User: The target is small ribosomal subunit protein uS8 from Parvibaculum lavamentivorans.

Target sequence: MTMTDPLGDMITRIRNAQLRGKGKVVTPASKLRGWVLDVLAEEGFIRGYARVEYPGGKSDFEIELKYNEGAPVIQMIERVSTPGRRVYSSVKTMPTVHNGLGISILSTPKGIMSDVAAREQNVGGEVLCRVF

Starting minibinder: QNWTAEDQERDAARVQAVLRRALGSRARVHARGARSTLGRPVIRVRARVRASGVEFTFFVRPSKIPLREALEPELASLDADSALLHAERALRD

A model of the two together, with the target as the first chain:
Amino acid sequence: MTMTDPLGDMITRIRNAQLRGKGKVVTPASKLRGWVLDVLAEEGFIRGYARVEYPGGKSDFEIELKYNEGAPVIQMIERVSTPGRRVYSSVKTMPTVHNGLGISILSTPKGIMSDVAAREQNVGGEVLCRVF
Amino acid sequence: QNWTAEDQERDAARVQAVLRRALGSRARVHARGARSTLGRPVIRVRARVRASGVEFTFFVRPSKIPLREALEPELASLDADSALLHAERALRD
Repeated sequence: MTMTDPLGDMITRIRNAQLRGKGKVVTPASKLRGWVLDVLAEEGFIRGYARVEYPGGKSDFEIELKYNEGAPVIQMIERVSTPGRRVYSSVKTMPTVHNGLGISILSTPKGIMSDVAAREQNVGGEVLCRVF
Repeated sequence: QNWTAEDQERDAARVQAVLRRALGSRARVHARGARSTLGRPVIRVRARVRASGVEFTFFVRPSKIPLREALEPELASLDADSALLHAERALRD
């Protein structure tokens, strides 16, 4: 973990794996990573993921990447808020991604969720990443 | 669409029942309803293989097609001996 930004590391691994056409990619497991993966899977950007425990308590996530007729379903995934520069948005200022075809994933007081879910629950938060 | 909390529970219970019947004691399965960003109904599934402890998470859309057919790829992934064994070995080692 060269991890000033563990979530950014996972996002980079996903992006690189899809560019190479891989079916799956591995990342260290953590709660934040899992919550973001839940949103990605829920929104159809990945097929799903598996959590694998090893002796000694270490865990990894294996992320099952998703393709449509050979092309990656995720066309863009980018880190927004980082440890070096936090980015927040209110419900009223929350931008749409790619004219509504993509999503932002936010950390809110009510949990990690998409921008659509955040608007429905009338909460703002830290903008973790965006995906199209 | 008017996919209520009651609809979500009903569809989730149906998905859960199908997967539990197919997998039996080999996996512990939990399912619950959710909505995607586009408002489409989805069912969140979490399945833990008892022998290996590997825990899969995936999402299924409720379908007009018989539910078993809609879940066939996921059942193959969870139940298929070679694919599941390869995933377990790679992640375990």

All structures, and the effect of every mutation, are inferred from computational predictions rather than measured.

If the starting binder acquires A87N/R92V, which way does binding move?

Advisor: Sharply downward, the prediction suggests. Neither Ala87, in the binder's third helix, nor Arg92, in the loop after it, has a stable target contact, yet the variant cannot be placed reliably on the target. The contacts don't explain the loss.

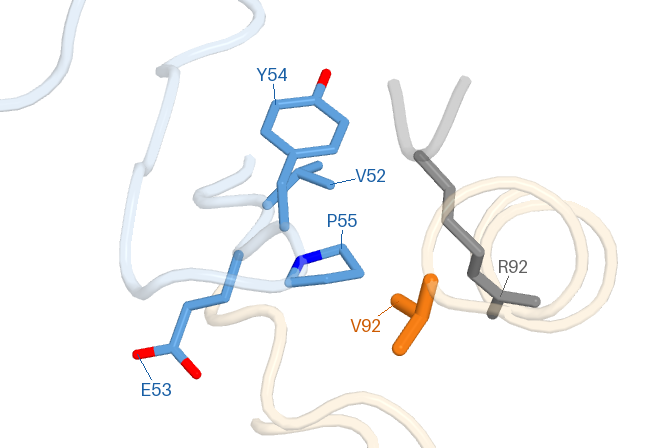
R92V, overlaid on the earlier pose near target Val52 to Pro55, with the old side chain gray, the new one orange and target residues blue. Dashes in these pictures mark polar contacts in a single prediction; the text follows the consensus of the predictions, so the two can differ.

User: Tell me whether F56K affects binding.

Advisor: It seems to: predicted binding weakens greatly. Phe56, on the binder's third strand, rests against target Ala50, and with lysine no dependable complex emerges. A flexible, charged side chain is probably a poor substitute for a ring covering that small nonpolar residue.

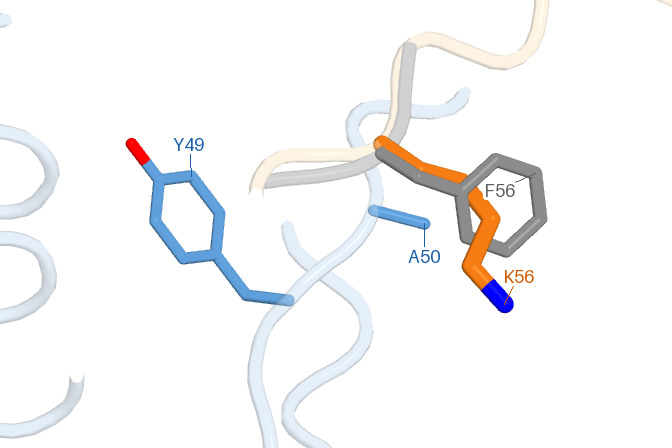
F56K beside target Tyr49 and Ala50.

User: Identify the impact of R44K/R92I on binding strength.

Advisor: Predicted strength is about the same, so the start remains the current lead. On the binder's second strand, Lys44 keeps the positive charge of Arg44 and its salt bridge to target Asp38. Binder position 92 has no lasting contact before or after.

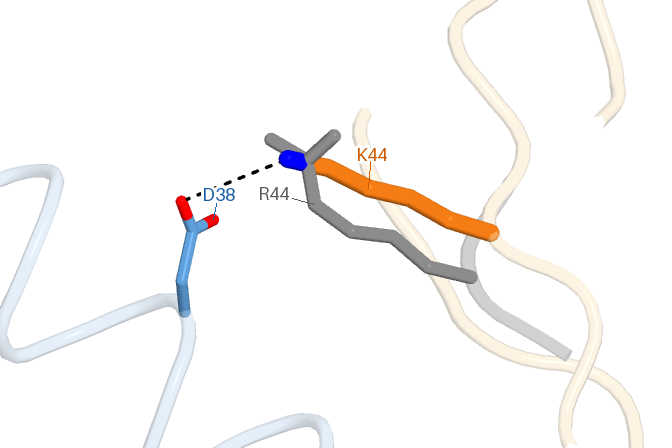
R44K beside target Asp38.

User: Suppose the current lead acquires R46F. Where does binding go?

Advisor: Far down, by the prediction. Arg46, on the binder's second strand, hydrogen-bonds to target Tyr49. Phenylalanine's side chain cannot make that bond, which may be why the variant has no well-defined binding position.

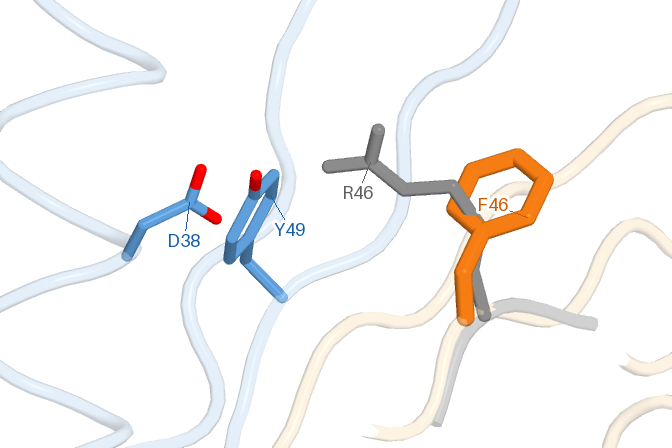
R46F, overlaid on the earlier pose, with target Asp38 and Tyr49.

User: Does G53Q/E55D affect binding?

Advisor: It appears to: modelled binding is much weaker. On the binder's third strand, Gly53 grazes target Arg51, while Glu55 pairs backbone to backbone with that arginine and forms a salt bridge to it. The variant's placement is uncertain. The shorter aspartate might pair less well, or position 53 might need glycine's flexibility, but the two effects can't be separated here.

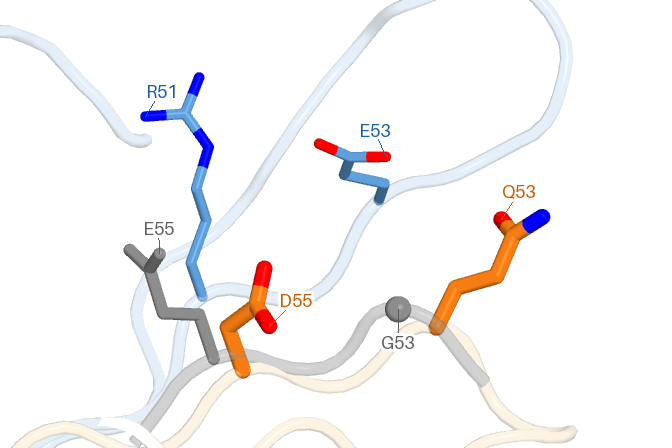
G53Q/E55D with target Arg51 and Glu53.

User: What is the impact of A90L on binding strength?

Advisor: Essentially none is predicted, and the mutation is not kept. Position 90, in the binder's third helix, makes no consistent target contact as alanine or leucine, so the extra nonpolar surface apparently finds nothing to cover.

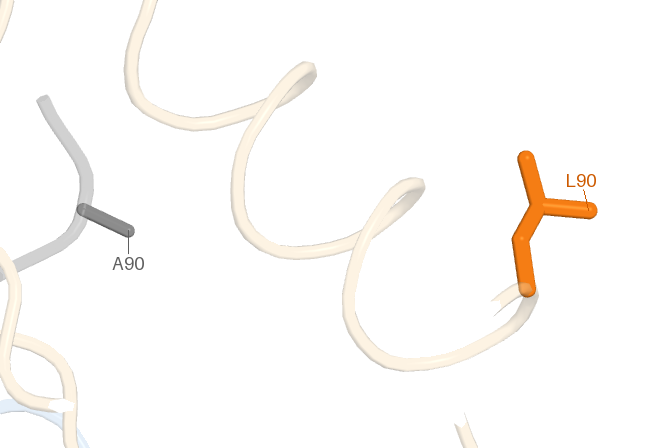
A90L, with the old binder overlaid on the new pose and no target residue close enough to draw.

User: If the current lead takes on R48T/F59A, which way does binding move?

Advisor: A steep fall is expected. Binder Arg48 sits near the like charge of target Arg51, and binder Phe59, on the third strand, lies against target Ala41 and Glu42. The variant finds no convincing fit. Shrinking the ring to a methyl group plausibly costs more than relieving the repulsion gains, though neither mutation is tested alone.

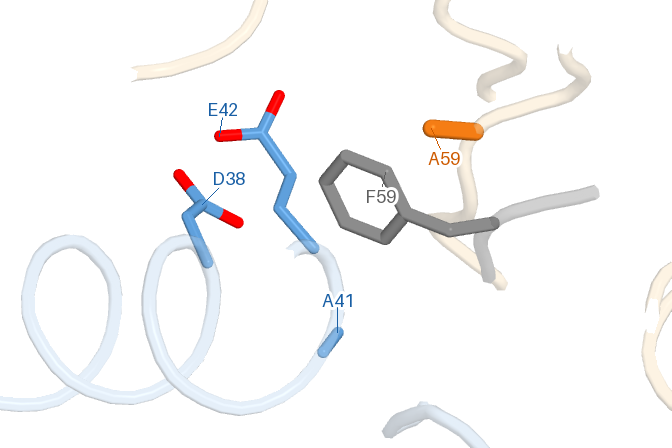
F59A with target Asp38, Ala41 and Glu42.

User: Tell me whether G53W affects binding.

Advisor: It seems to: computed binding drops a long way. Binder Gly53 only brushes target Arg51, but tryptophan leaves the complex without a reliable arrangement. Together with the earlier glutamine variant, this suggests a need for little bulk, or for a backbone shape that glycine adopts easily.

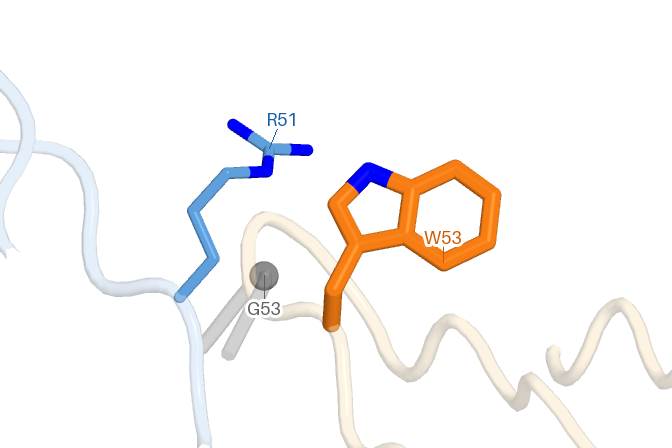
G53W, overlaid on the earlier pose, beside target Arg51.

User: Identify the impact of A34Q on binding strength.

Advisor: Predicted strength increases greatly, and this variant becomes the current lead. Ala34, on the binder's first strand, has no stable contact, whereas the longer, polar glutamine hydrogen-bonds to target Glu42. Nearby, binder Ser36 gains a hydrogen bond to target Glu43, and binder Thr37 trades its side-chain bond to Glu43 for bonds with target Ser114. The glutamine probably helps seat this whole stretch against the acidic end of the target helix.

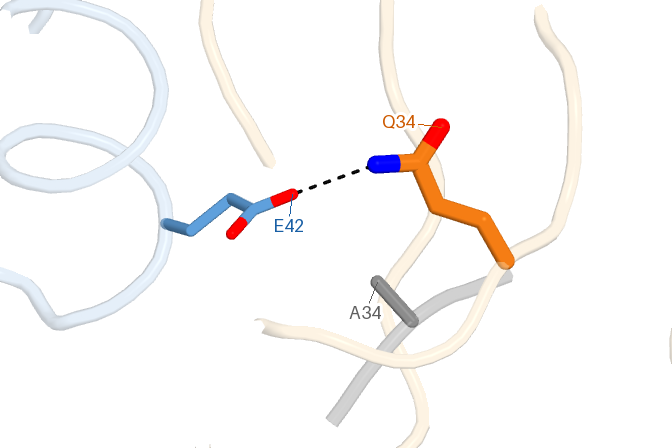
A34Q beside target Glu42.

User: If the current lead acquires T37I/R40K, where does binding go?

Advisor: Far downward, in the prediction. Thr37, in a binder loop, hydrogen-bonds through its backbone to target Glu42, Glu43 and Ser114, and through its hydroxyl to Ser114. Isoleucine nestles against target Ser114, Val116 and Ala117, but of those bonds keeps only the one to Glu43. Binder Arg40's salt bridge to Glu43 dwindles to a glancing contact with lysine, and binder Glu55 loses its bridge to target Arg51. New contacts from the binder's tail end to target Glu64 and Arg47 apparently cannot compensate.

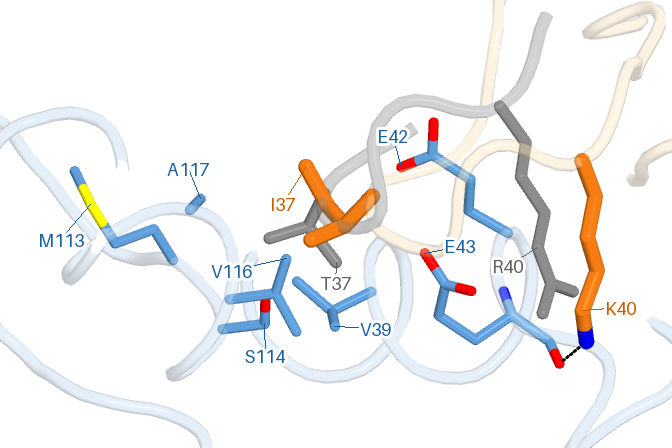
T37I/R40K among target residues including Glu42, Glu43, Ser114 and Val116.

User: Does T37S affect binding?

Advisor: Not appreciably, by the prediction, so the binder keeps Thr37. Serine retains the hydroxyl and the bonds to target Glu42, Glu43 and Ser114. It gives up threonine's packing and adds a backbone bond to target Ala117, while binder Glu55's bridge to target Arg51 disappears. The hydroxyl seems to matter more than the methyl group.

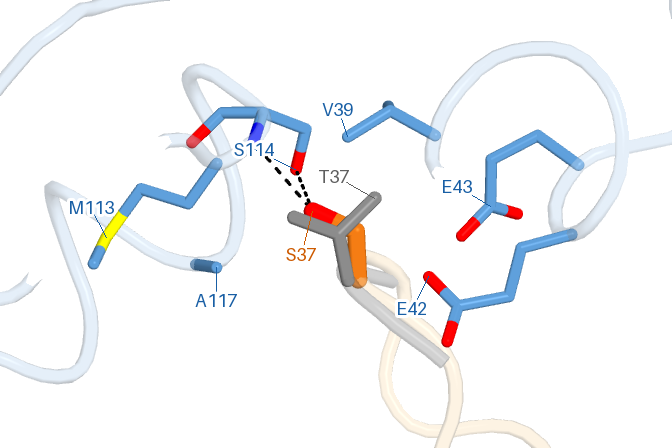
T37S with target Glu42, Glu43, Ser114 and Ala117.

User: What does L38N do to binding strength?

Advisor: Modelled strength decreases. Leu38, in the same binder loop, lies against target Glu43, Ile103 and Val116, and its backbone bonds to Glu43. Asparagine merely skims Glu43, and binder Ser36 and Thr37 lose some hydrogen bonds, although other contacts form. A short polar side chain probably cannot anchor the loop on this largely nonpolar patch.

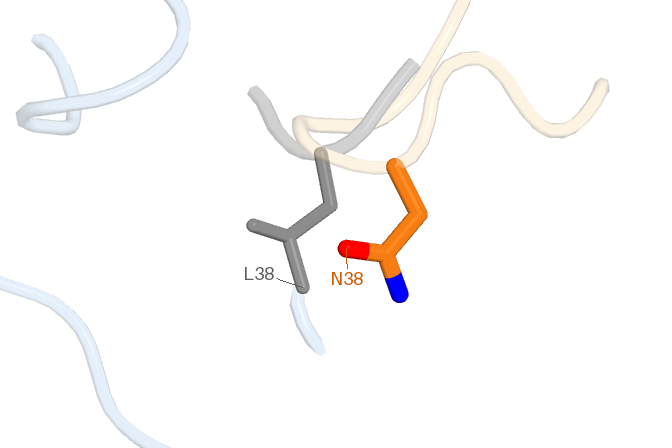
L38N, with the old binder overlaid on the new pose and no target residue within drawing range.

User: Suppose the current lead acquires F56Y/R92S. Which way does binding move?

Advisor: Strongly upward, the prediction says, so both mutations join A34Q in the current lead. Binder Tyr56 keeps a ring on target Ala50. Binder Arg92 lies near the like charge of target Lys66 in the previous lead, whereas Ser92 touches target Arg47 and hydrogen-bonds to its backbone. The binder's third helix also gains packing, Leu85 against target Glu64 and Glu88 against target Arg47 and Gly48, though binder Glu55 loses its salt bridge. The new contacts cluster near the serine, but neither mutation can be credited alone.

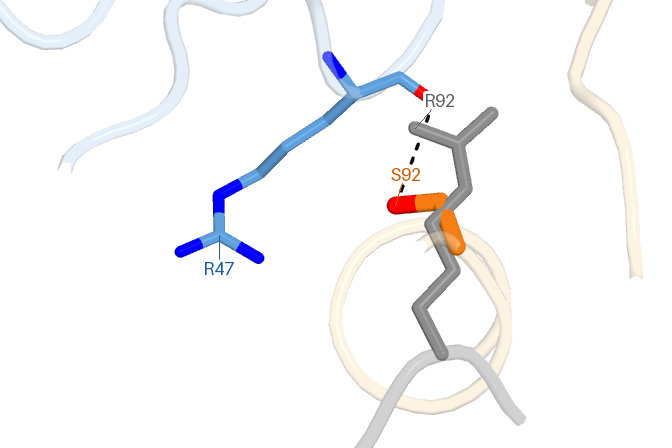
R92S beside target Arg47, with the old binder overlaid on the new pose.

User: Tell me whether L38K/S92E affects binding.

Advisor: It seems to: predicted binding weakens. Binder Lys38 abandons leucine's contacts with target Glu43, Ile103 and Val116 for a hydrogen bond to the backbone of target Gly100, and binder Ser36 and Thr37 again lose bonds. Binder Glu92 forms a salt bridge with target Arg47, so the disturbed loop around position 38 is the likelier, though unproven, cause.

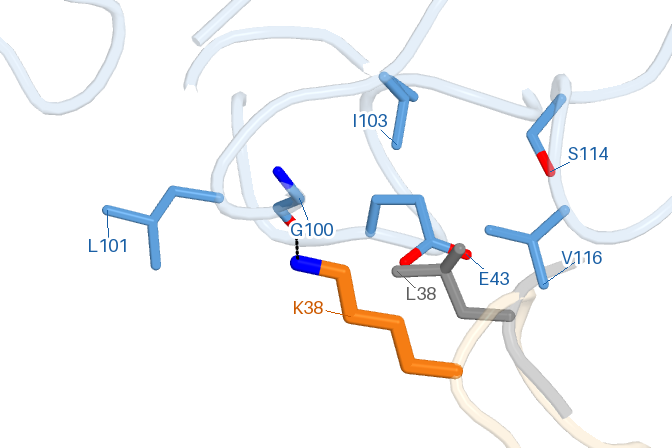
L38K with target Glu43, Gly100, Ile103 and Val116.

User: Identify the impact of L38R/E88R on binding strength.

Advisor: Computed strength is about level, and the current lead stays. Unlike lysine, binder Arg38 preserves leucine's contacts, adding a salt bridge to target Glu43 and a bond to the backbone of target Leu101. Binder Arg88 turns a repulsion with target Glu64 into a salt bridge, and binder Glu55 regains its bridge, but binder Leu85 leaves Glu64. More charge pairs need not mean a better design.

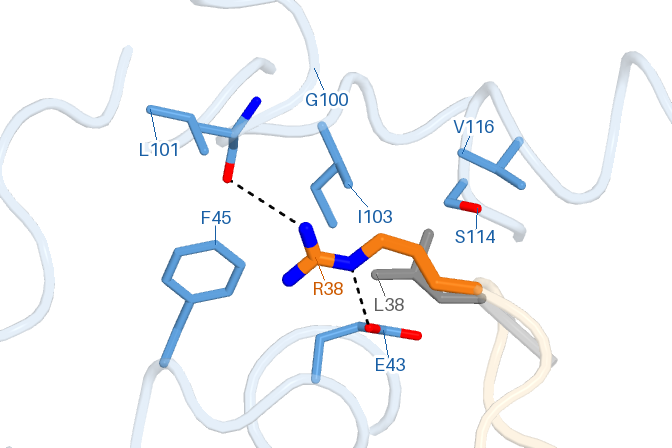
L38R with target Glu43, Leu101, Ile103 and Val116.

User: If this current lead acquires T37S, where does binding go?

Advisor: Probably nowhere; the prediction stays flat and threonine stays. Binder Ser37 reproduces the hydrogen bonds to target Glu42, Glu43 and Ser114, and this time the packing too, again suggesting that either small hydroxyl residue serves.

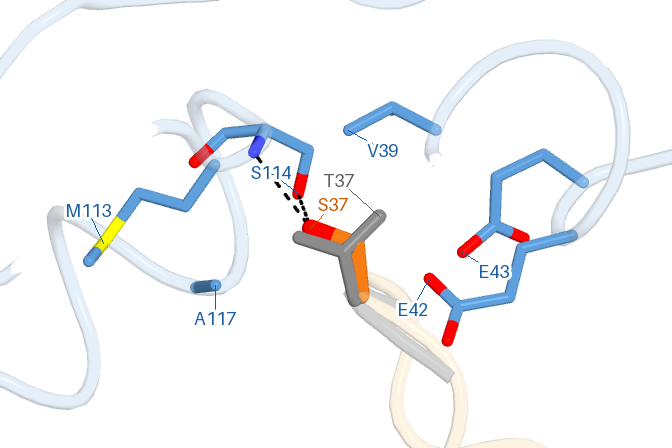
T37S with target Glu42, Glu43 and Ser114.

User: Does L85Y/E88R affect binding?

Advisor: It appears to: expected binding is far weaker. Binder Arg88 again bridges to target Glu64 and binder Glu55 to target Arg51, but binder Tyr85 hardly meets Glu64, where leucine packs. Since E88R also appears in a neutral variant, suspicion falls on the bulky tyrosine, although L38R could be masking a cost there.

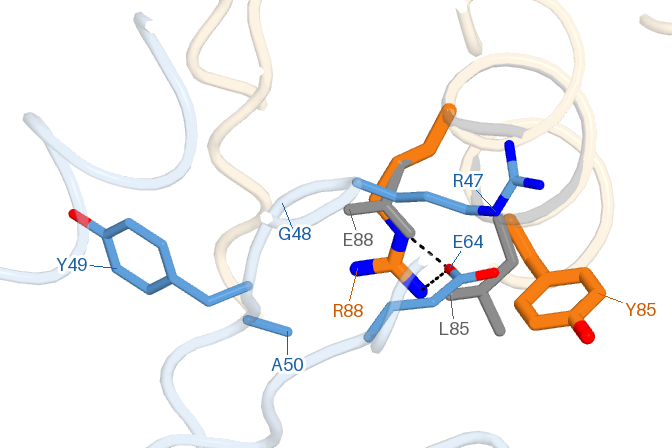
L85Y/E88R with target Arg47, Gly48 and Glu64.

User: Which design ranks best overall, and what does this target want from a binder?

Advisor: The best carries A34Q/F56Y/R92S and is predicted to bind far better than the start, with a confidently modelled interface.

Its sequence: QNWTAEDQERDAARVQAVLRRALGSRARVHARGQRSTLGRPVIRVRARVRASGVEYTFFVRPSKIPLREALEPELASLDADSALLHAERALSD

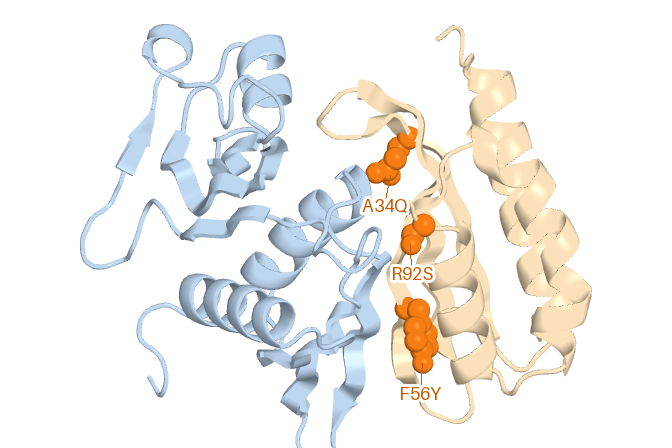
The final complex, with the target pale blue, the binder pale orange and side chains that differ from the start as orange spheres.

The predictions favor a binder strand that pairs through the backbones of Glu55 and Thr57 with target Arg51 and Tyr49; Glu55's salt bridge seems dispensable. Around that pairing, they favor binder Gly53, an aromatic ring at 56 over target Ala50, Phe59 against target Ala41 and Glu42, and Arg46 bonding to target Tyr49.

At target Glu42, Glu43 and Ser114, they favor hydrogen-bonding partners: binder Gln34, Ser36, and threonine or serine at 37. Binder position 38 should cover target Ile103 and Val116, as leucine and arginine do. Near target Glu64 and Arg47, the preferred binder has Leu85 and Ser92.

The single mutations they disfavor are phenylalanine at 46, tryptophan at 53, lysine at 56 and asparagine at 38. Isoleucine at 37, lysine at 38, alanine at 59 and tyrosine at 85 also look worth avoiding, though each is seen only alongside another mutation.